# Designing a nanobody against a DUF5839 family protein

How can a nanobody cover a patch of greasy side chains while also accommodating the charged residues and exposed backbone beside it? This is the problem posed by a site on the DUF5839 family protein of Liquorilactobacillus hordei, where hydrophobic strand residues lie next to a loop bearing both an acid and a base.

Target sequence: MYTSINTILAKHLANDKIYMWFIPKGIGRSRAKIGKIAYVATTHGTKTVKIVGVANVKHASKKFKNVFKILD

Starting nanobody (VHH) sequence: QVQLQESGGGLVQAGGSLRLSCAASGRTSSINSMGWFRQAPGKEREFVATVSWEFGVTVYADFVKGRFTLSRDNAKNMVYLQMNSLKPEDTAVYYCGALTGEEMSMRASDYAYWGQGTQVTVSS

A model of the two together, with the target as the first chain:
């Protein structure tokens, strides 16, 4: 792995509350950049979010639901 | 129930640096994140940066562009905003805010507690 980023911080378009999602290996962590759109898992199915930050959080896969896809 | 105290503001020439500090006291265990906002005369309070208390992760406003770094010291209940490459447009009163209702937010109205502010003035 040539990037240390494993987590996005993102918001729904309608508000400025920030939530976190884990980026599984193999879906293109290098595309996780501020301003990009991602599809993410929630308790209510897949939702679209706007990335406002990225991070490396220990054990993120155990703490956060997954990013499914990061759009260009 | 949470008190916030800013320090570190002042007058600096363009291109200079300042380090702002914010100390939290009181019921600090309720804090989910702490952030910095700024307000120039006649403008609304503008988001600058926020950091998650549990995870130490940060979000910055677009205008920061790598010039500012937000850090935390949970043992001392402190956050620090290192501001480099300052520009005249960074001139504002800088406010520290504490968020208790949500994990993190860029919206000033979500923050329950505020300091009294510290003036930053950047001369050309």
């Amino acid at each position: 792995m040539y990037t240390s980023i494993n987590t996005i911080l993102a918001k729904h378009l309608a508000n400025d509350k920030i939530y976190m999602w884990f980026i599984p290996k193999g879906i293109g962590r290098s595309r996780a950049k501020i301003g990009k759109i991602a599809y993410v898992a929630t308790t209510h199915g897949t939702k679209t979010v706007k990335i406002v930050g990225v991070a490396n959080v220990k054990h993120a896969s155990k703490k956060f639901k997954n990013v499914f896809k990061i759009l260009d | 129930q949470v008190q916030l105290q800013e320090s570190g503001g002042g007058l600096v020439q363009a291109g200079g640096s300042l380090r702002l500090s914010c100390a939290a006291s009181g019921r600090t265990s309720s804090i989910n994140s702490m952030g910095w906002f700024r307000q120039a005369p006649g403008k609304e309070r503008e988001f600058v940066a926020t950091v998650s208390w549990e995870f130490g992760v940060t979000v910055y406003a677009d205008f920061v562009k790598g010039r500012f770094t937000l850090s935390r010291d949970n043992a001392k209940n402190m956050v620090y905003l290192q501001m480099n490459s300052l520009k005249p447009e960074d001139t504002a009163v800088y406010y520290c805010g504490a968020l208790t209702g949500e994990e993190m937010s860029m919206r000033a109205s979500d923050y329950a507690y505020w300091g009294q502010g510290t003036q930053v003035t950047v001369s050309s």

All structures and outcomes here are computed predictions, and none has been checked by experiment. Residues are numbered sequentially along each chain, with no antibody numbering scheme.

At the start, the binder's CDR2 loop lays F55, V57 and V59 across a surface that includes target L9, I18 and M20. Its CDR3 loop runs along target D16 to I18, forming backbone hydrogen bonds through binder M104 and M106. Every edit is to the binder, and each design is compared with the parent, the best design so far.

## Design 1: F55L, E102K, E103Q, M106L

Q: Binder F55 rests against target M20, V57, K63 and F64. In CDR3, E102 forms a salt bridge with target K17, E103 touches target M20, and M106 meets target D16 and I18. What happens when all four change?

A: The modelled interaction gets weaker, and no reliable pose emerges. Losing the salt bridge while reshaping two hydrophobic contacts may be too much at once, but no single edit can be blamed.

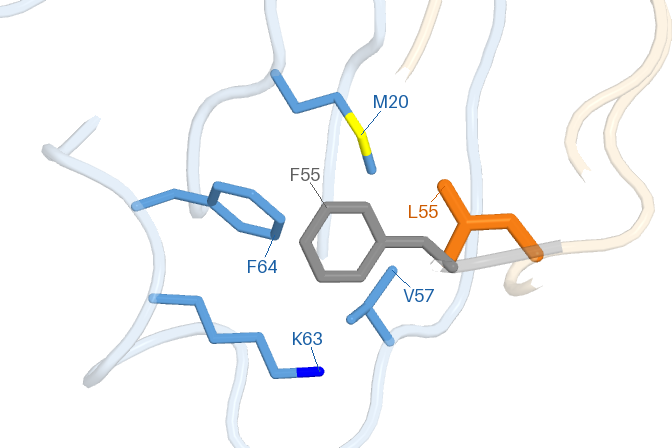
F55L beside target M20, V57, K63 and F64, with the old side chain gray, the new one orange and target residues blue. Here and below, any dashes link polar atoms that lie close in one sampled model; the text counts only contacts that most of the models share.

## Design 2: V57P

Q: Binder V57, in CDR2, sits against target L9 and A55. How does proline fare here?

A: It strengthens the modelled interaction, and V57P is carried forward. Proline keeps both contacts and adds target M20 and V57. Its compact ring probably fits this hydrophobic surface well, and may also steady the loop.

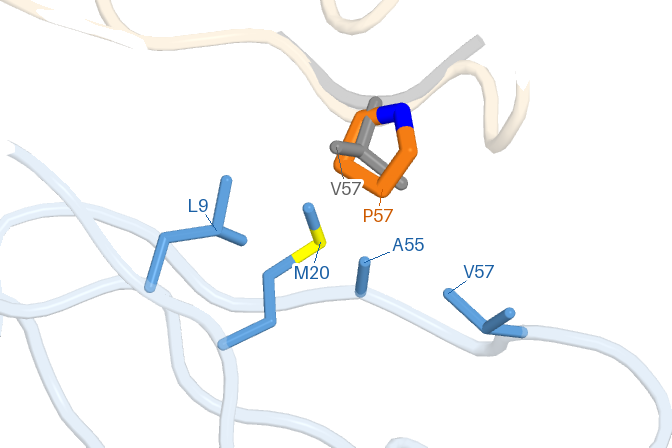
V57P with target L9, M20, A55 and V57.

## Design 3: S33A, F55N, M106E

Q: Binder S33, in CDR1, has no steady contact, F55 covers the patch around target M20 and F64, and M106 lies against target D16 and I18. What follows from trimming the first and making the others polar?

A: The modelled interaction becomes much weaker, with no dependable pose. Plausibly, asparagine covers the greasy patch poorly and glutamate is repelled by target D16, although these effects cannot be separated.

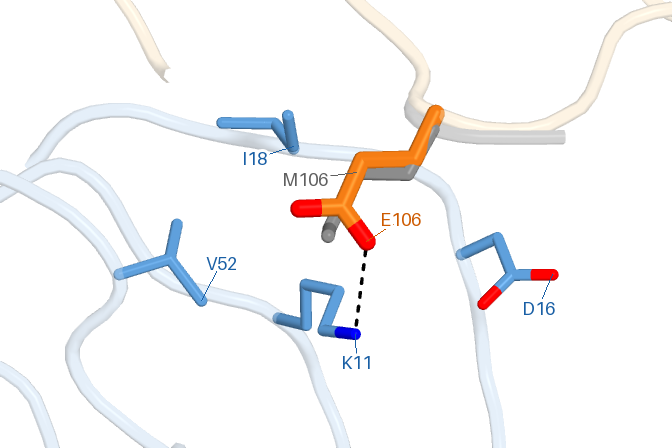
M106E with target K11, D16, I18 and V52.

## Design 4: F55W, S105N, D110W

Q: Binder F55 touches target M20, V57, K63 and F64. In CDR3, S105 grazes target D16 to I18, and D110 brushes target K17. What do larger side chains do?

A: They weaken the modelled interaction greatly. The binder cannot be placed with confidence, so crowding at one or more of these positions is only a possible explanation.

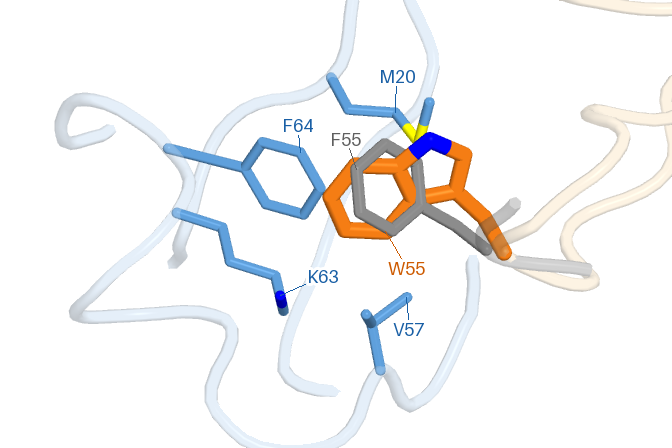
F55W, overlaid on the parent's pose, with target M20, V57, K63 and F64.

## Design 5: F55L, E103Q, M106L

Q: Binder F55 and E103 both touch target M20, while M106 meets target D16 and I18. How do these edits from design 1 fare with binder E102 retained and P57 present?

A: The modelled interaction is much weaker than the parent's, and the pose is uncertain. Keeping the acid at binder position 102 does not rescue this combination, but which edit does the harm is unresolved.

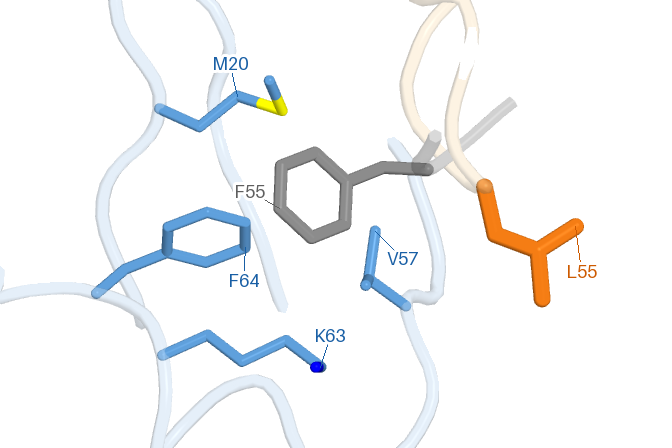
F55L, overlaid on the parent's pose, with target M20, V57, K63 and F64.

## Design 6: E54D, P57L, S105A, R107S

Q: In CDR2, E54 has no steady contact and P57 touches target L9, M20, A55 and V57. In CDR3, S105 skims the target loop and R107 sits near the like charge of target K17. What comes of replacing them?

A: A weaker modelled interaction results. Binder L57 reaches only target L9 and A55, and the salt bridge from binder E102 to target K17 disappears. Binder A105 and S107 make only glancing contacts. The losses may outweigh any relief of charge repulsion.

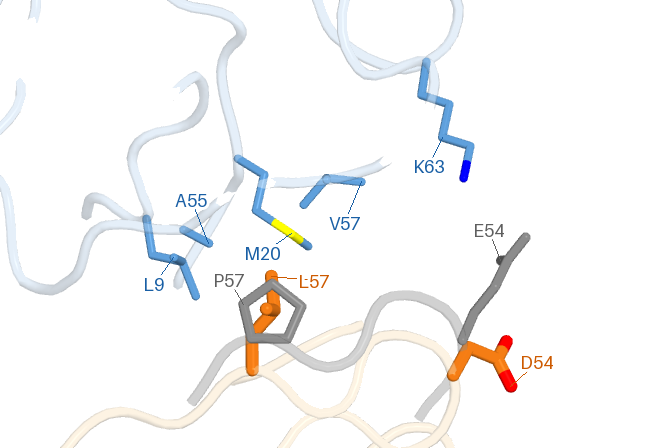
P57L and E54D with target L9, M20, A55, V57 and K63.

## Design 7: M34I

Q: Binder M34, in CDR1, makes no steady contact with the target. Does isoleucine make a difference?

A: The modelled interaction is essentially unchanged, and the parent stays. Isoleucine makes no steady contact either, which suggests a tolerated hydrophobic swap away from the interface.

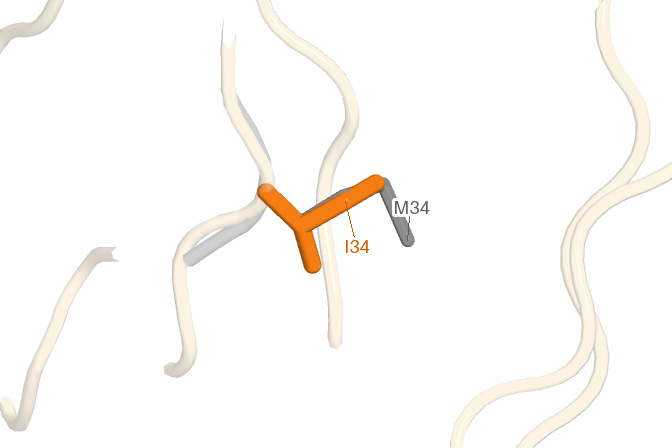
M34I, with no target residue close enough to draw.

## Design 8: S52N, F55L, R107K

Q: In CDR2, S52 grazes target M20 and F55 touches target M20, V57, K63 and F64. Binder R107 lies near target K17. How does this trio of edits fare?

A: The modelled interaction gets stronger, and all three enter the parent. Binder L55 keeps phenylalanine's partners, N52 still grazes target M20, and K107 brushes target D16, while binder E103 loses target M20. Less repulsion from target K17 might contribute, but no edit is isolated. F55L, also present in designs 1 and 5, is evidently acceptable in this company.

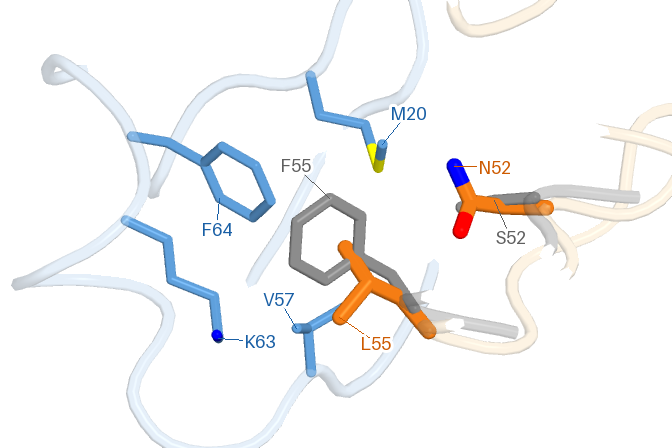
F55L and S52N with target M20, V57, K63 and F64.

## Design 9: P57R, E102W, K107R

Q: Binder P57 nestles among target L9, M20, A55 and V57, E102 touches target K17, and K107 brushes target D16. What happens with two arginines and a tryptophan?

A: The modelled interaction weakens sharply, leaving no trustworthy pose. A long, charged arginine in proline's hydrophobic seat is a likely cause, though the other edits may contribute.

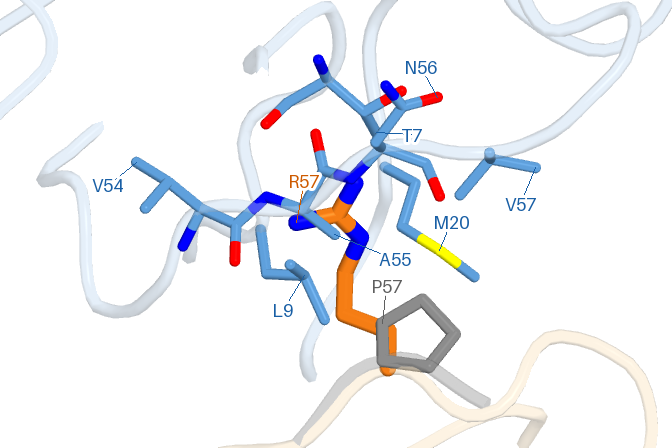
P57R, overlaid on the parent's pose, with target residues including L9, M20, A55 and V57.

## Design 10: N52R, L55F, T58A, K107N

Q: Binder L55 touches target M20, V57, K63 and F64. The other contacts are light: binder N52 with target M20, T58 with target L9 and G53, and K107 with target D16. What does changing all four do?

A: It makes the modelled interaction much weaker. Binder N107 settles against target D16, but F55 misses target K63 and F64, A58 has no steady contact, and P57 loses target M20 and V57. Since phenylalanine reached the whole patch earlier, the accompanying edits may be shifting CDR2.

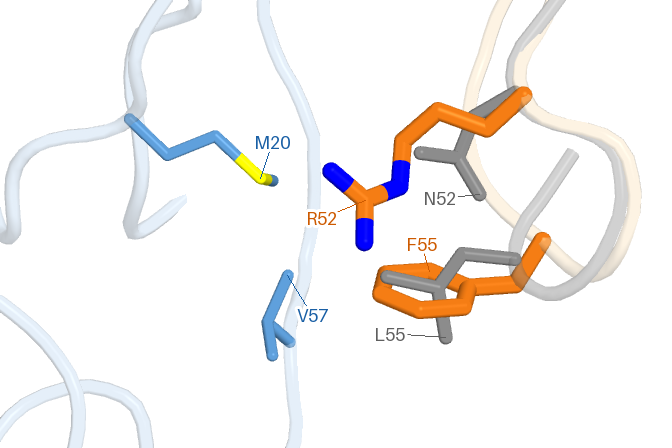
L55F and N52R with target M20 and V57, the parent overlaid on the new pose.

## Design 11: M106F

Q: Binder M106 lies against target D16 and I18 and shares a backbone hydrogen bond with that aspartate. What does an aromatic ring do here?

A: The modelled interaction grows stronger, and M106F is kept. Phenylalanine preserves those contacts and also reaches target K11 and V52, although binder P57 loses target V57. The broad ring probably covers more nonpolar surface, including the hydrocarbon stem of the lysine.

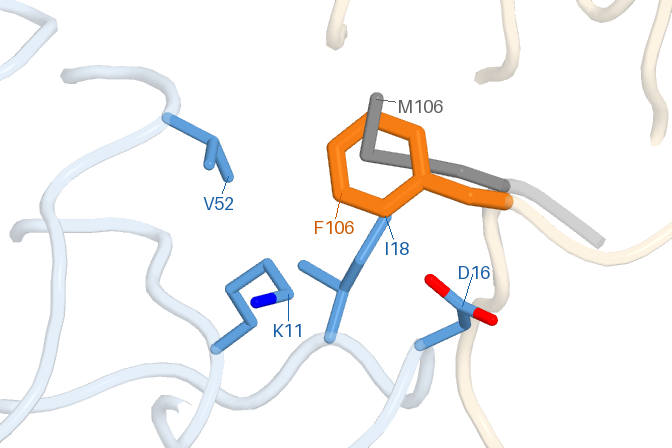
M106F with target K11, D16, I18 and V52.

## Design 12: M34I, L99N, E102K, K107R

Q: Binder M34 in CDR1 and L99 in CDR3 have no steady contacts. Binder E102 touches target K17, and K107 now rests on target D16. How do these edits fare together?

A: They give a stronger modelled interaction, and all four are carried forward. Binder I34, N99 and K102 make no steady contacts, and R107 stays on target D16. Elsewhere, binder P57 regains target V57 and E103 gains target Y19. The loops may have settled differently, but the edited residues' own contacts do not explain the gain.

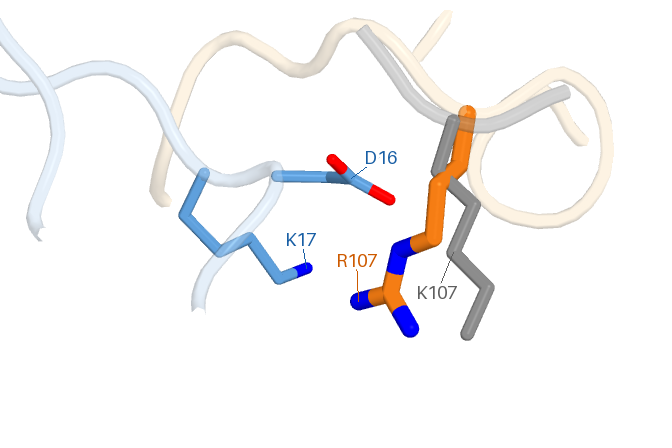
K107R with target D16 and K17.

## Design 13: M104L

Q: Binder M104, in CDR3, touches target L9 and I18 and forms a backbone hydrogen bond with the latter. How does leucine compare?

A: The modelled interaction is much weaker. Leucine keeps the hydrogen bond and the contact with target I18 but misses target L9, and binder L55 loses target V57. Methionine's slender, flexible chain seems to span a gap that branched leucine cannot.

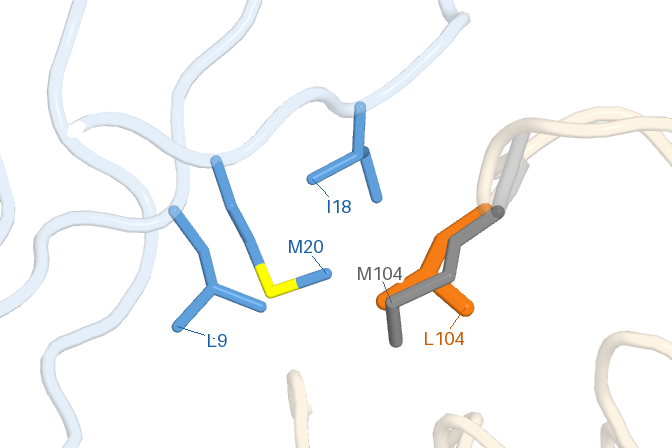
M104L with target L9, I18 and M20.

## Design 14: T50N, S105D, F106I, D110N

Q: Binder T50, in CDR2, grazes target I18, and S105 skims the target loop. Binder F106 covers target K11, D16, I18 and V52, while D110 now forms a salt bridge with target K17. What follows when all are replaced?

A: The modelled interaction gets far weaker, and no pose is reliable. Possible causes include removing the ring, neutralizing the salt bridge's acid, and placing a new acid near target D16.

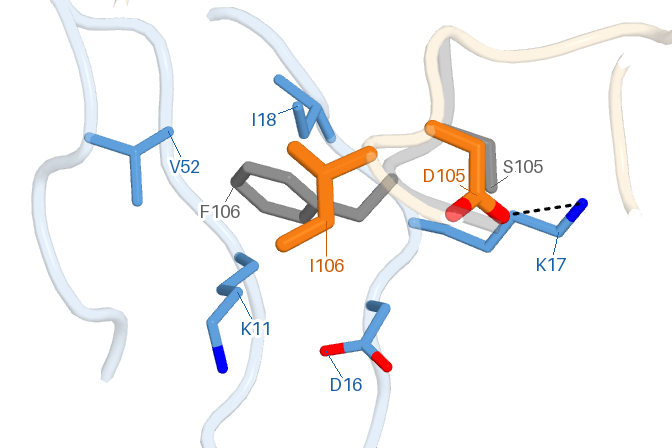
F106I and S105D with target K11, D16, K17, I18 and V52.

## Design 15: N52M, T58N, M104Y, F106M

Q: Binder N52 lightly touches target M20, as T58 does target L9 and G53. Binder M104 and F106 both press on target I18 and its neighbors. What is the effect of these four edits?

A: The result is a much weaker modelled interaction, without a dependable pose. Tyrosine may be too bulky for binder position 104, and returning to methionine at 106 probably gives up the ring's extra coverage.

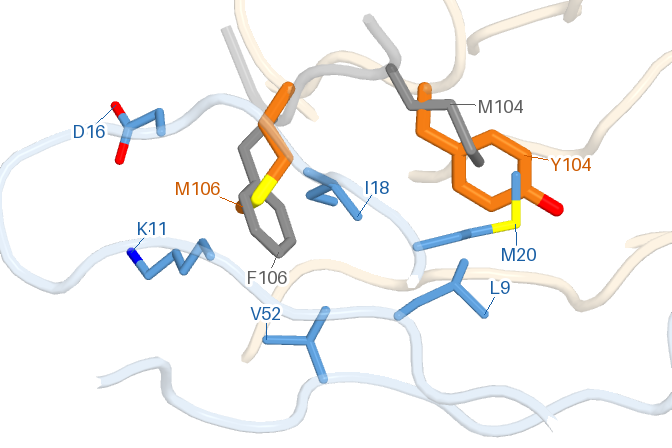
M104Y and F106M with target L9, K11, D16, I18, M20 and V52.

## Design 16: N52H, W53R, E103D, F106E

Q: In CDR2, N52 grazes target M20 and W53 has no steady contact. In CDR3, E103 touches target K17 and Y19, and F106 covers target K11, D16, I18 and V52. How does this set fare?

A: It greatly weakens the modelled interaction, and the binder's placement is uncertain. As in design 3, glutamate at binder position 106 would face an acid and hydrophobic residues, a likely mismatch, though the other edits could matter too.

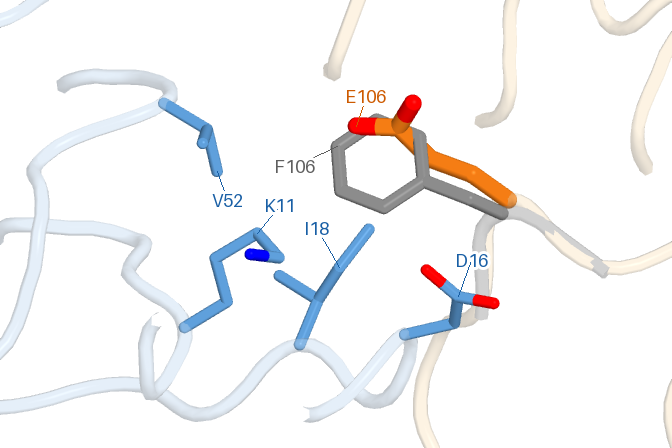
F106E, overlaid on the parent's pose, with target K11, D16, I18 and V52.

## Design 17: E54S, T58A, E103Q, F106I

Q: Binder E54 has no steady contact, T58 brushes target L9 and G53, E103 meets target K17 and Y19, and F106 spans target K11, D16, I18 and V52. What do the replacements do?

A: The modelled interaction becomes far weaker. Binder I106 retains the backbone hydrogen bond but loses target K11 and V52, and A58 loses its light contacts. Binder Q103 keeps its partners, and L55 gains target M20. The missing ring is a likely contributor, given design 11.

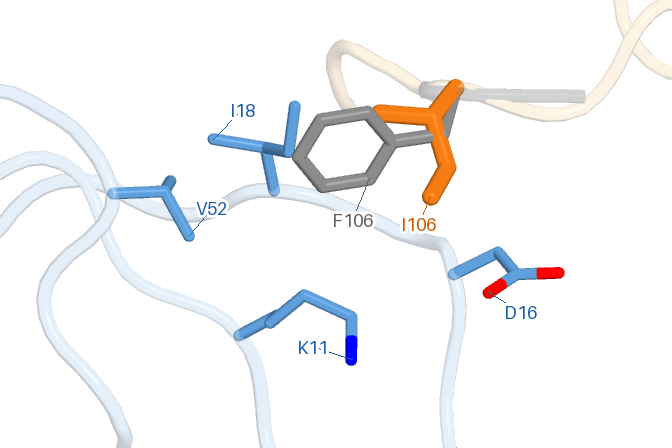
F106I with target K11, D16, I18 and V52.

## Design 18: S105I

Q: Binder S105 only skims target D16, K17 and I18. What happens with a larger, hydrophobic side chain?

A: The modelled interaction weakens greatly. Isoleucine just brushes target D16 and I18. Although binder L55 gains target M20, R107 loses target D16 and D110 loses its salt bridge with target K17. A bulky branch, or the missing hydroxyl, may disturb the shape of CDR3.

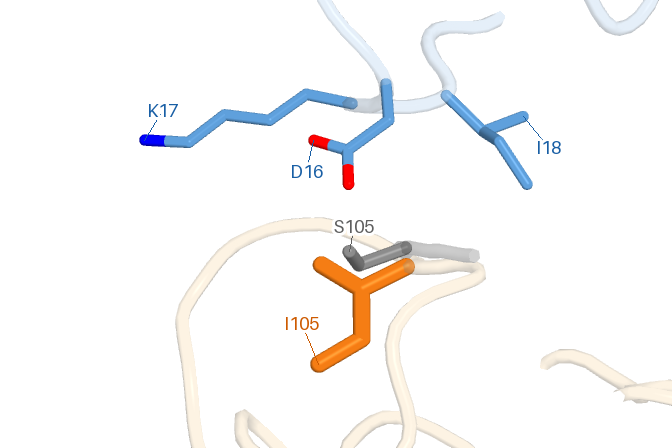
S105I with target D16, K17 and I18.

## Design 19: E103Q

Q: Binder E103 lies against target K17 and Y19. What does removing its charge do?

A: The modelled interaction stays about the same, so the parent is retained. Glutamine keeps both contacts, and binder L55 gains target M20. This position appears not to need a negative charge.

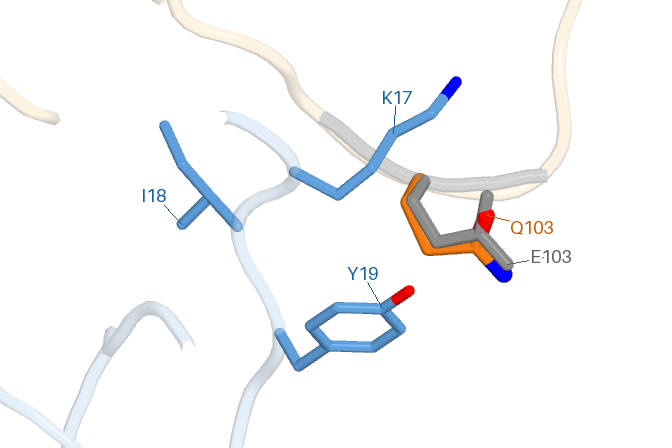
E103Q with target K17, I18 and Y19.

## The final design

The best overall is design 12, whose modelled interaction is far stronger than the start's and whose interface is confidently predicted. It carries M34I, S52N, F55L, V57P, L99N, E102K and M106F. Binder position 107 has returned to its original arginine.

Final sequence: QVQLQESGGGLVQAGGSLRLSCAASGRTSSINSIGWFRQAPGKEREFVATVNWELGPTVYADFVKGRFTLSRDNAKNMVYLQMNSLKPEDTAVYYCGANTGKEMSFRASDYAYWGQGTQVTVSS

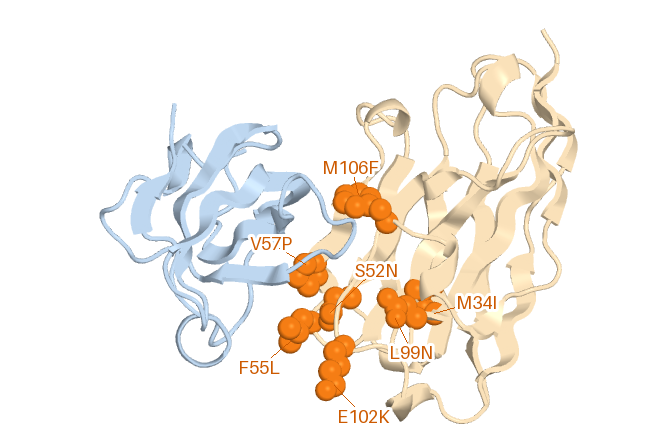
The whole final complex, with the target pale blue, the binder pale orange and side chains that differ from the start as orange spheres.

## What this target wants from a binder

In CDR2, the predictions favor hydrophobic coverage: proline at 57 against target L9, M20, A55 and V57, and leucine at 55 against target V57, K63 and F64, although leucine is never compared with phenylalanine alone. Binder V59, never edited, covers target L9, I18 and V52.

In CDR3, they favor flexible methionine at 104, reaching target L9 and I18, and aromatic phenylalanine at 106, extending to target K11 and V52. Both form backbone hydrogen bonds with the target loop, with a small serine favored between them. Binder R107 rests on target D16, binder D110 pairs with target K17, and position 103 accepts glutamate or glutamine.

The predictions disfavor leucine at binder position 104 and isoleucine at 105, each tested alone. Combined edits also argue, less firmly, against larger or charged side chains at 57, asparagine or tryptophan at 55, tyrosine at 104, acidic or branched aliphatic residues at 106, and removing the acid at 110.